A binder for this site on bacterial limonene-1,2-epoxide hydrolase had to cover a chemically mixed surface, where phenylalanine and methionine side chains lay close to threonines, an aspartate, an arginine and exposed backbone. Burying such a surface strips water from greasy and polar groups alike. All structures and binding outcomes here were computed, and none was measured.

Target sequence: MTDPDAVVRALCQAWSTPDPDAIAAYFAEDAVYHNIPMEPVVGRTAIREFVAGFLTTFEAIDFEIHHQVAADGVVMNERTDTMRGKDGRATPLPVMGVFEVRDGLITAWRDYFDMAAVTAAFAPPE

Starting minibinder, 66 residues: RPVRQRLRFIVHKGRMFLVIEEEDLDTGETVWVLLYANKRTGEREQRVFPTEDEVLAEIERVVREQ

Predicted starting complex, target first:
């Protein structure tokens, strides 16, 4: 699968089932995954570990793509990512994402979002 | 009350912790907030410490005990 638009859609869908090895396989060996409010995660191995760690808190993320455009190996989308907690709580997160895709693999992924919403999703309920 | 937050995910032995260094911009004093989920139930926990070393020690304790 080499169409950048299709690669990104498949990656987004993979978070709903999820398997950290399958998710990590979408990335180039030296890819950079950067949730912009935080430090970047560099390399497929570190990305796999990050994903696996995230899934100890959340059982899945349901990506809903509202708009996606692709040109010249760059994909941009507007999403709502709903983080499904293992405690039954689901937290929607509006996200703008930028993906750089080369040879069917993601080389860079930058997500822009309100970090306060993520912090709230990790925090205990009132 | 103006604060600056610096956030970091720490993955340790397969567990994820959200660590927040929160600096009071008026005083320069910091606190460290640790957020994580109970391994068995997914219930969210919040702990607050005066130092980073105490956060790191708590991460070790949580991993050992859960």
């Amino acid at each position: 699968m080499t169409d950048p638009d299709a690669v990104v859609r498949a990656l987004c869908q993979a978070w709903s089932t999820p398997d950290p090895d399958a998710i990590a396989a979408y990335f180039a060996e030296d890819a950079v995954y950067h949730n912009i409010p935080m430090e970047p995660v560099v390399g497929r191995t570190a990305i796999r570990e990050f994903v696996a760690g995230f899934l100890t808190t959340f059982e899945a993320i349901d990506f809903e793509i509202h708009h996606q455009v692709a040109a010249d190996g760059v994909v941009m989308n507007e999403r709502t990512d709903t983080m499904r907690g293992k405690d039954g709580r689901a937290t929607p997160l509006p996200v703008m994402g930028v993906f750089e895709v080369r040879d069917g693999l993601i080389t860079a992924w930058r997500d822009y979002f309100d970090m306060a919403a993520v912090t709230a999703a990790f925090a205990p309920p009132e | 009350r103006p604060v600056r937050q610096r956030l970091r995910f720490i993955v340790h032995k397969g567990r994820m912790f959200l660590v927040i260094e929160e600096e009071d911009l008026d005083t320069g004093e910091t606190v460290w907030v640790l957020l994580y989920a109970n391994k068995r139930t997914g219930e969210r926990e919040q702990r607050v410490f005066p130092t980073e070393d105490e956060v790191l020690a708590e991460i070790e304790r949580v991993v050992r005990e859960q």

The binder initially faced the target with four strands. Its L7, F9, V11, M16 and L18 covered a patch formed by target M38, F50, G53, F54, M115 and F122. Binder A37 rested on target T57, while binder L35, R44 and Q46 lay along the target stretch from A121 to P124. A script chose the mutations, and each step was made from and compared with the current lead, meaning the best design so far.

Step 1 combined L7W, G14L and R44I, and predicted affinity fell. Binder L7 had rested on target M115, and G14 had only grazed the surface. R44 had formed a salt bridge with target D87 and a hydrogen bond to the backbone of target A121, neither of which an isoleucine side chain can make. That loss may have mattered, but the variant could not be placed reliably, and no one mutation could be blamed.

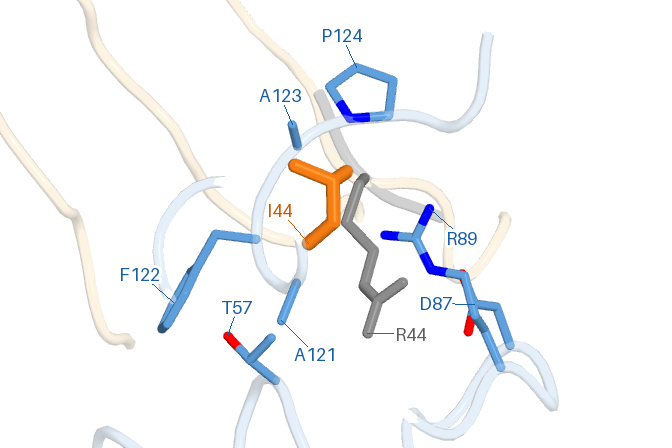
R44I, overlaid on the earlier pose near target D87, R89 and A121 to P124, with the old side chain gray, the new one orange and target residues blue. These views use one predicted model apiece and draw its polar contacts as dashes; the text counts only contacts that most of the models share.

Step 2, R15L with M16L, was predicted to be neutral, so the starting design remained the current lead. L16 covered target F50, G53, F54 and F122 as methionine had, but lost a backbone hydrogen bond to target T56. L15 settled against that threonine, which arginine had hardly reached, and binder V11 picked up target E49. Small gains and losses may have cancelled.

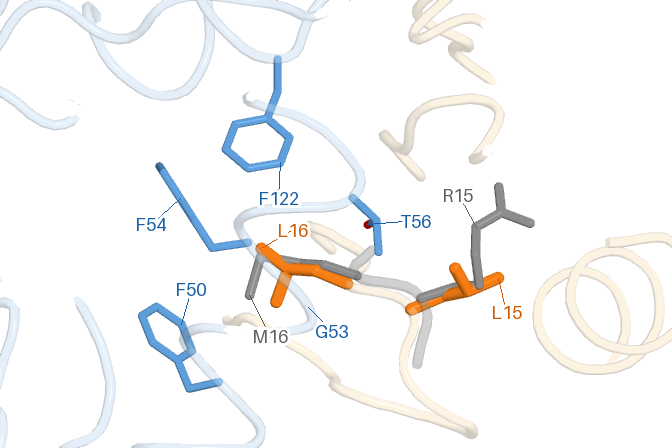
M16L and R15L beside target F50, G53, F54, T56 and F122.

With F9I and M16V in step 3, predicted binding was weaker. Binder F9 had touched target M38, F50 and F122, and M16 had shared both of those phenylalanines. The variant had no dependable pose, but shortening two side chains together plausibly left the hydrophobic patch underfilled.

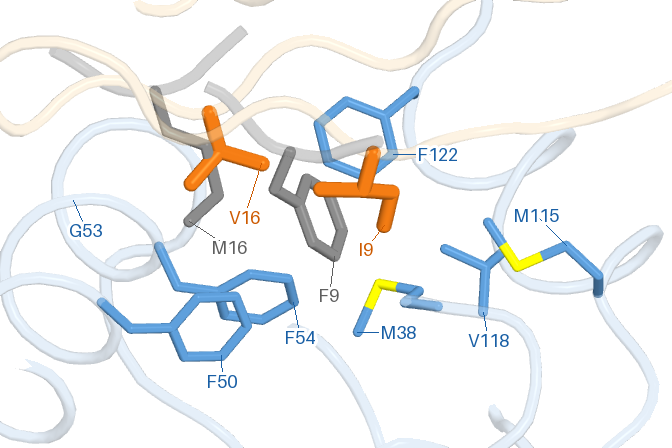
M16V and F9I among target M38, F50, F54, M115 and F122.

Step 4 introduced V11P and R44F and came out behind in the prediction. Binder V11 had lain over target G53. Proline removes a backbone NH and tends to disturb a strand, while phenylalanine cannot reproduce the polar bonds of R44. Either could have contributed, though the new contacts were too uncertain to tell.

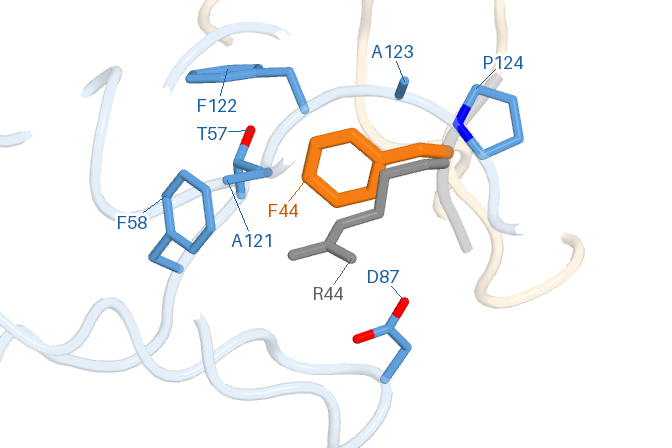
R44F, superimposed on the earlier pose, with target T57, F58, D87 and A121 to P124.

L18T, alone in step 5, was predicted to be deleterious. The leucine had sat against target M115 and F122, and the threonine variant found no convincing placement. A shorter side chain bearing a hydroxyl was probably a poor partner for those nonpolar groups.

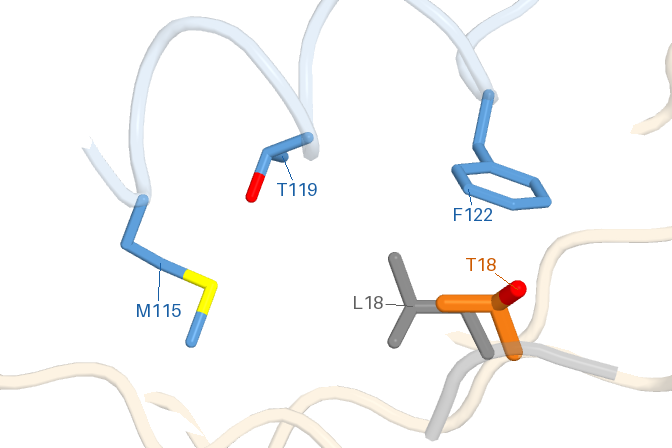
L18T next to target M115, T119 and F122.

Step 6 made the single mutation M16I. Predicted affinity rose, and the variant became the current lead. Isoleucine touched the same target residues, F50, G53, F54 and F122, without the backbone hydrogen bond to target T56, so the contacts alone did not explain the gain. A beta-branched side chain favors a strand and has less flexibility to lose than methionine, which may have made the same packing less costly.

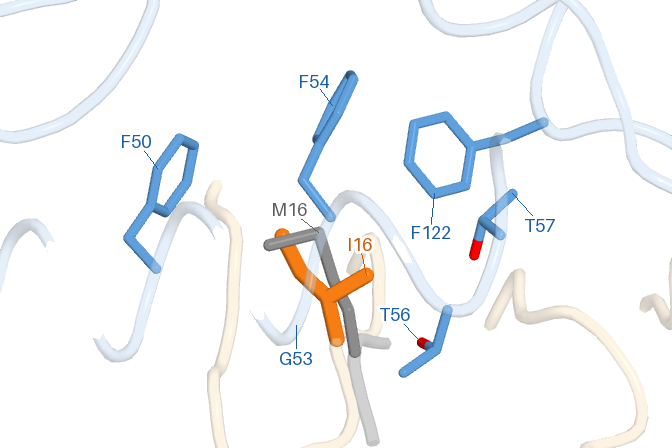
M16I against target F50, G53, F54, T56 and F122.

R15L, E43Q and R44H came out ahead in the prediction at step 7, and all three were carried forward. L15 again leaned on target T56, while binder position 43 made no lasting contact in either form. H44 gave up the salt bridge but stayed against target D87, and it hydrogen bonded to the backbone of target F122 as well as A121. Losing the arginine also removed a positive charge from beside target R89. This offered a plausible explanation, although R44H was never tested alone.

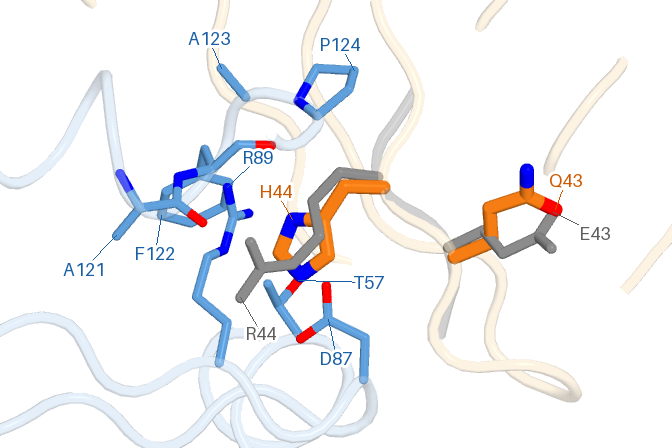
R44H and E43Q, shown with target D87, R89 and A121 to P124.

In step 8, I16M and L35Y made predicted binding much weaker, and both were discarded. M16 kept the partners of I16, but binder V11 lost its contact with target F50. Y35 reached target T119 and P124 in addition to F122 and A123, so wider contact did not ensure a better result. Undoing the mutation from step 6 probably accounted for part of the drop.

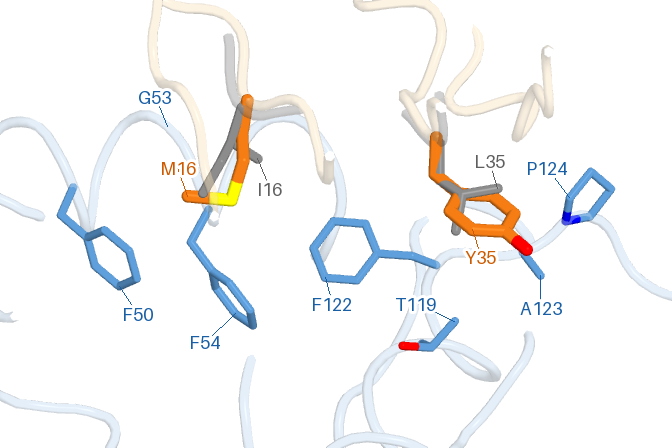
I16M and L35Y with target F50, F54, T119 and F122 to P124.

Step 9 paired L15T with H44F, and predicted affinity fell sharply. No trustworthy pose remained for comparison. Phenylalanine lacks the ring nitrogens that let H44 bond to the backbone of target A121 and F122, and threonine offers target T56 less nonpolar surface than leucine, so both mutations were possible causes.

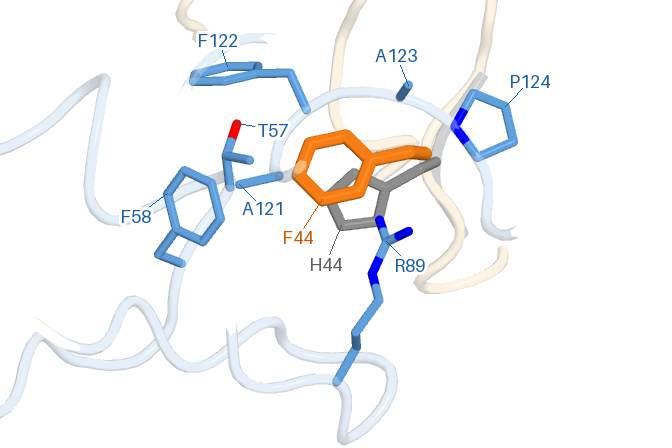
H44F, laid onto the earlier pose, near target T57, F58, R89 and A121 to P124.

I20L and H44Y, in step 10, were predicted to be very harmful together. Binder I20 had only brushed target T119, whereas H44 had been closely engaged, which made the tyrosine the likelier cause. Its hydroxyl sits much farther out than the histidine nitrogens and may have missed the same backbone groups, but the modelled complex was too uncertain to confirm this.

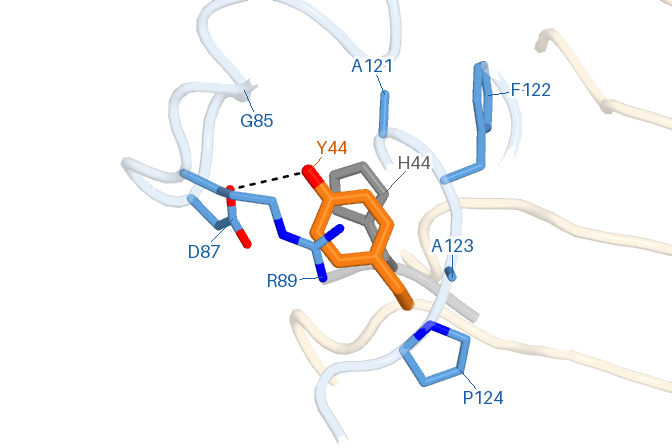
H44Y beside target G85, D87, R89 and A121 to P124.

Step 11 brought K39Q and Q46A. Predicted binding was stronger, and both entered the current lead. In a binder loop, K39 had made no persistent contact, but Q39 lay against target T56 and hydrogen bonded to its backbone. A46 still touched target P124, suggesting that a methyl group sufficed there. The new bond and the trimmed side chain could each have helped.

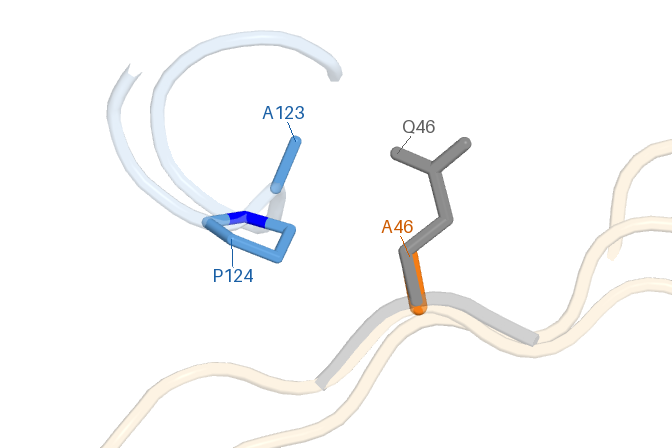
Q46A next to target A123 and P124.

L35Y with F49L was predicted to be beneficial in step 12, and the pair was kept. Y35 added target P124 to the F122 and A123 contacts of leucine, in keeping with the tendency of aromatic rings to stack on proline. Binder position 49 had no regular target partner before or after. Elsewhere, the backbone of binder I16 hydrogen bonded to target T56, and binder G42 made a backbone-to-backbone hydrogen bond with target D87. The contrast with step 8 suggested that the accompanying residues mattered, without establishing what tyrosine contributed by itself.

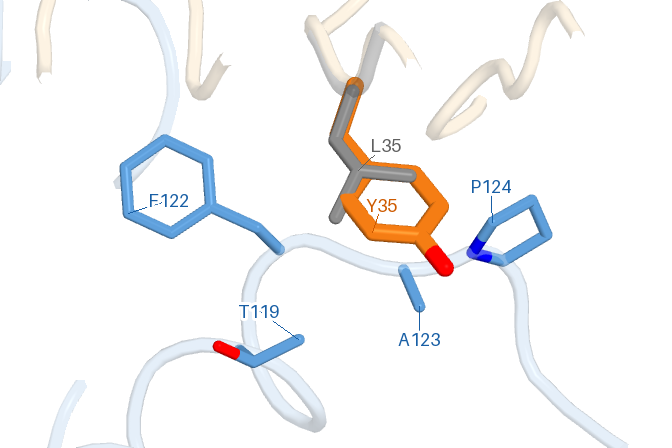
L35Y alongside target T119, F122, A123 and P124.

Step 13 tried L7M, L15Y and A46I, which came out far behind in the prediction. Each position kept its target partners: M38 and M115 for position 7, T56 for position 15 and P124 for position 46. However, the bond between binder G42 and target D87 disappeared. The longer or bulkier side chains may have shifted the sheet, but the contacts gave little explanation for so large a loss.

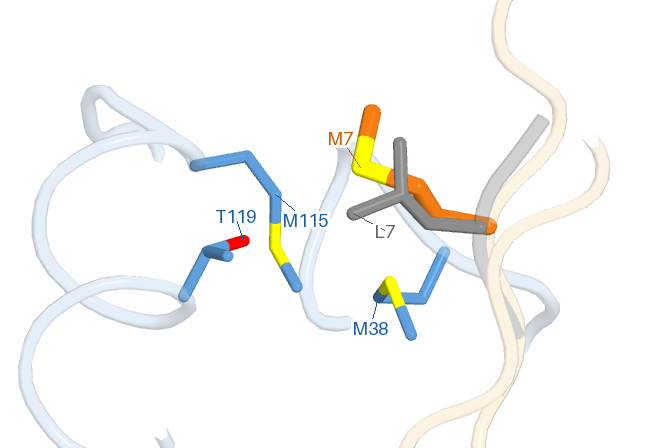
L7M near target M38, M115 and T119.

After I16M and E45D in step 14, predicted affinity fell. M16 retained the contacts of isoleucine, and binder position 45 still only skimmed target P124. The differences lay nearby: binder V11 moved from target F50 to G53, binder Q39 stopped packing against target T56, and binder G42 lost its bond to target D87. As in step 8, methionine may have altered how its neighbors sat.

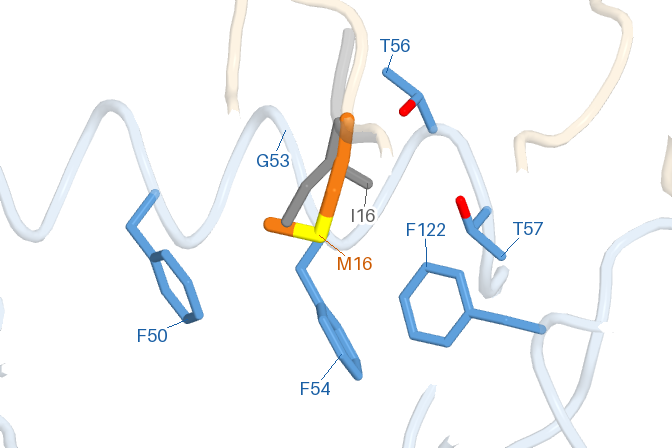
I16M with target F50, G53, F54, T56 and F122.

Step 15, F9Y with I16H, was predicted to be strongly deleterious. Y9 kept target M38 and F122 and gained M115, but left F50 and F54. H16 hydrogen bonded to the backbone of target F50 and F54 while losing F122 and the bond to T56. Binder L7 also parted from target M38, and binder G42 and H44 lost the hydrogen bonds they had made in the current lead to target D87 and R89, respectively. The new bonds apparently did not repay the cost of putting polar groups into the aromatic patch.

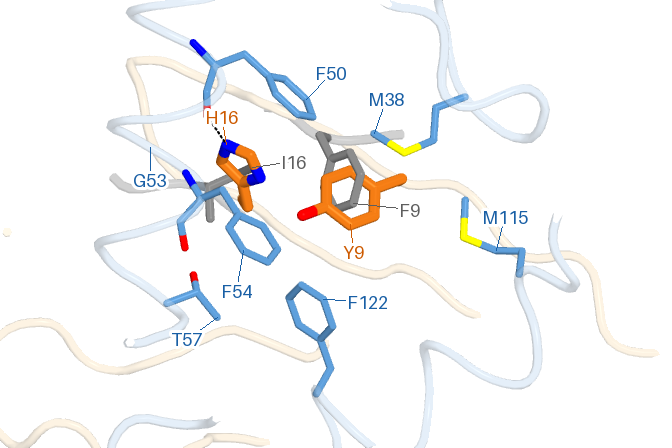
I16H and F9Y among target M38, F50, F54, M115 and F122.

Step 16 combined R8I and L15S, and predicted binding was far weaker. Binder R8 had scarcely met target M38, while L15 had covered target T56. Serine may have been too small to maintain that cover, but with no credible pose an effect of R8I could not be excluded.

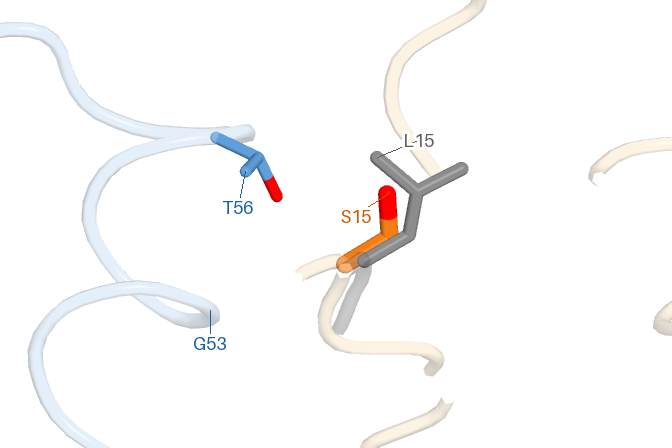
L15S, overlaid on the earlier pose, beside target G53 and T56.

Y35Q and H44Y made predicted affinity fall steeply in step 17, leaving the current lead unchanged. Y35 had covered target F122 to P124, and H44 had hydrogen bonded to target R89 and the backbone of A121 and F122. The variant adopted a different pose, with Q35 on target E39 and Y44 on target P37, M38 and E39. Replacing both residues seemed to have released this edge of the binder from its original site.

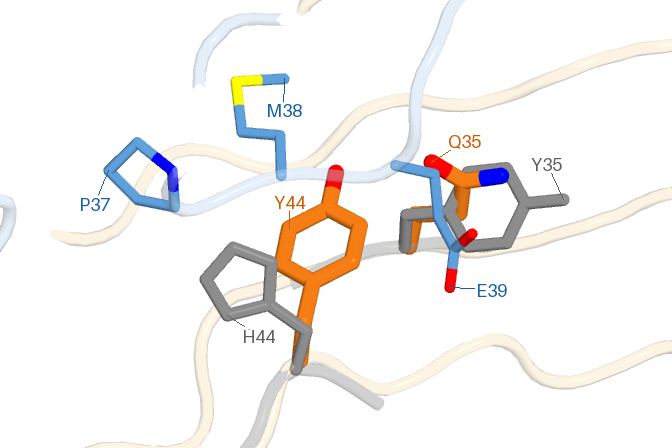
H44Y and Y35Q near target P37, M38 and E39, with the old binder laid onto the new pose.

The best design overall was the one from step 12, carrying R15L, M16I, L35Y, K39Q, E43Q, R44H, Q46A and F49L. It came out far ahead of the starting design in the prediction, and its interface was modelled with confidence.

Final sequence: RPVRQRLRFIVHKGLIFLVIEEEDLDTGETVWVLYYANQRTGQHEARVLPTEDEVLAEIERVVREQ

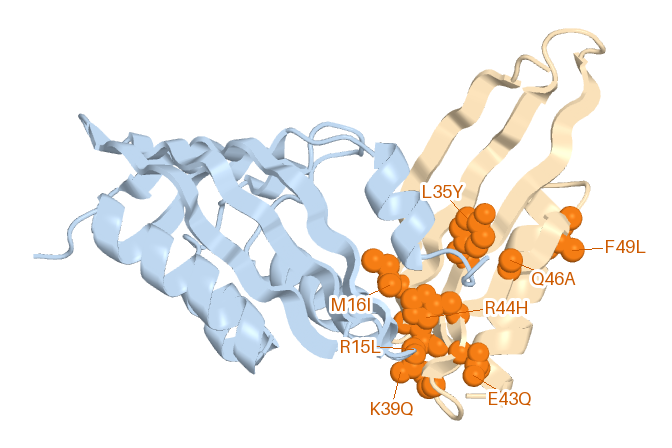
The whole final complex, with the target pale blue, the binder pale orange and side chains that differ from the start as orange spheres.

The predictions favored a nonpolar center, with binder F9, I16 and L18 surrounding target F122, and F9 and I16 also covering target F50 and F54. Binder L7 and V11 extended that cover, and A37 rested on target T57. The clearest evidence came from single mutations, which favored isoleucine over methionine at position 16 and leucine over threonine at position 18.

Around this center, the favored residues were tested only in combinations. They were leucine at 15 and a hydrogen-bonding glutamine at 39 for target T56, tyrosine at 35 and a small alanine at 46 for target P124, and histidine at 44 for target R89 and the backbone of A121 and F122. The backbone of binder G42 paired with that of target D87. The predictions argued against smaller or more polar side chains in the center. With less certainty about individual causes, they also argued against proline at 11, serine, threonine or tyrosine at 15, and isoleucine, phenylalanine or tyrosine at 44.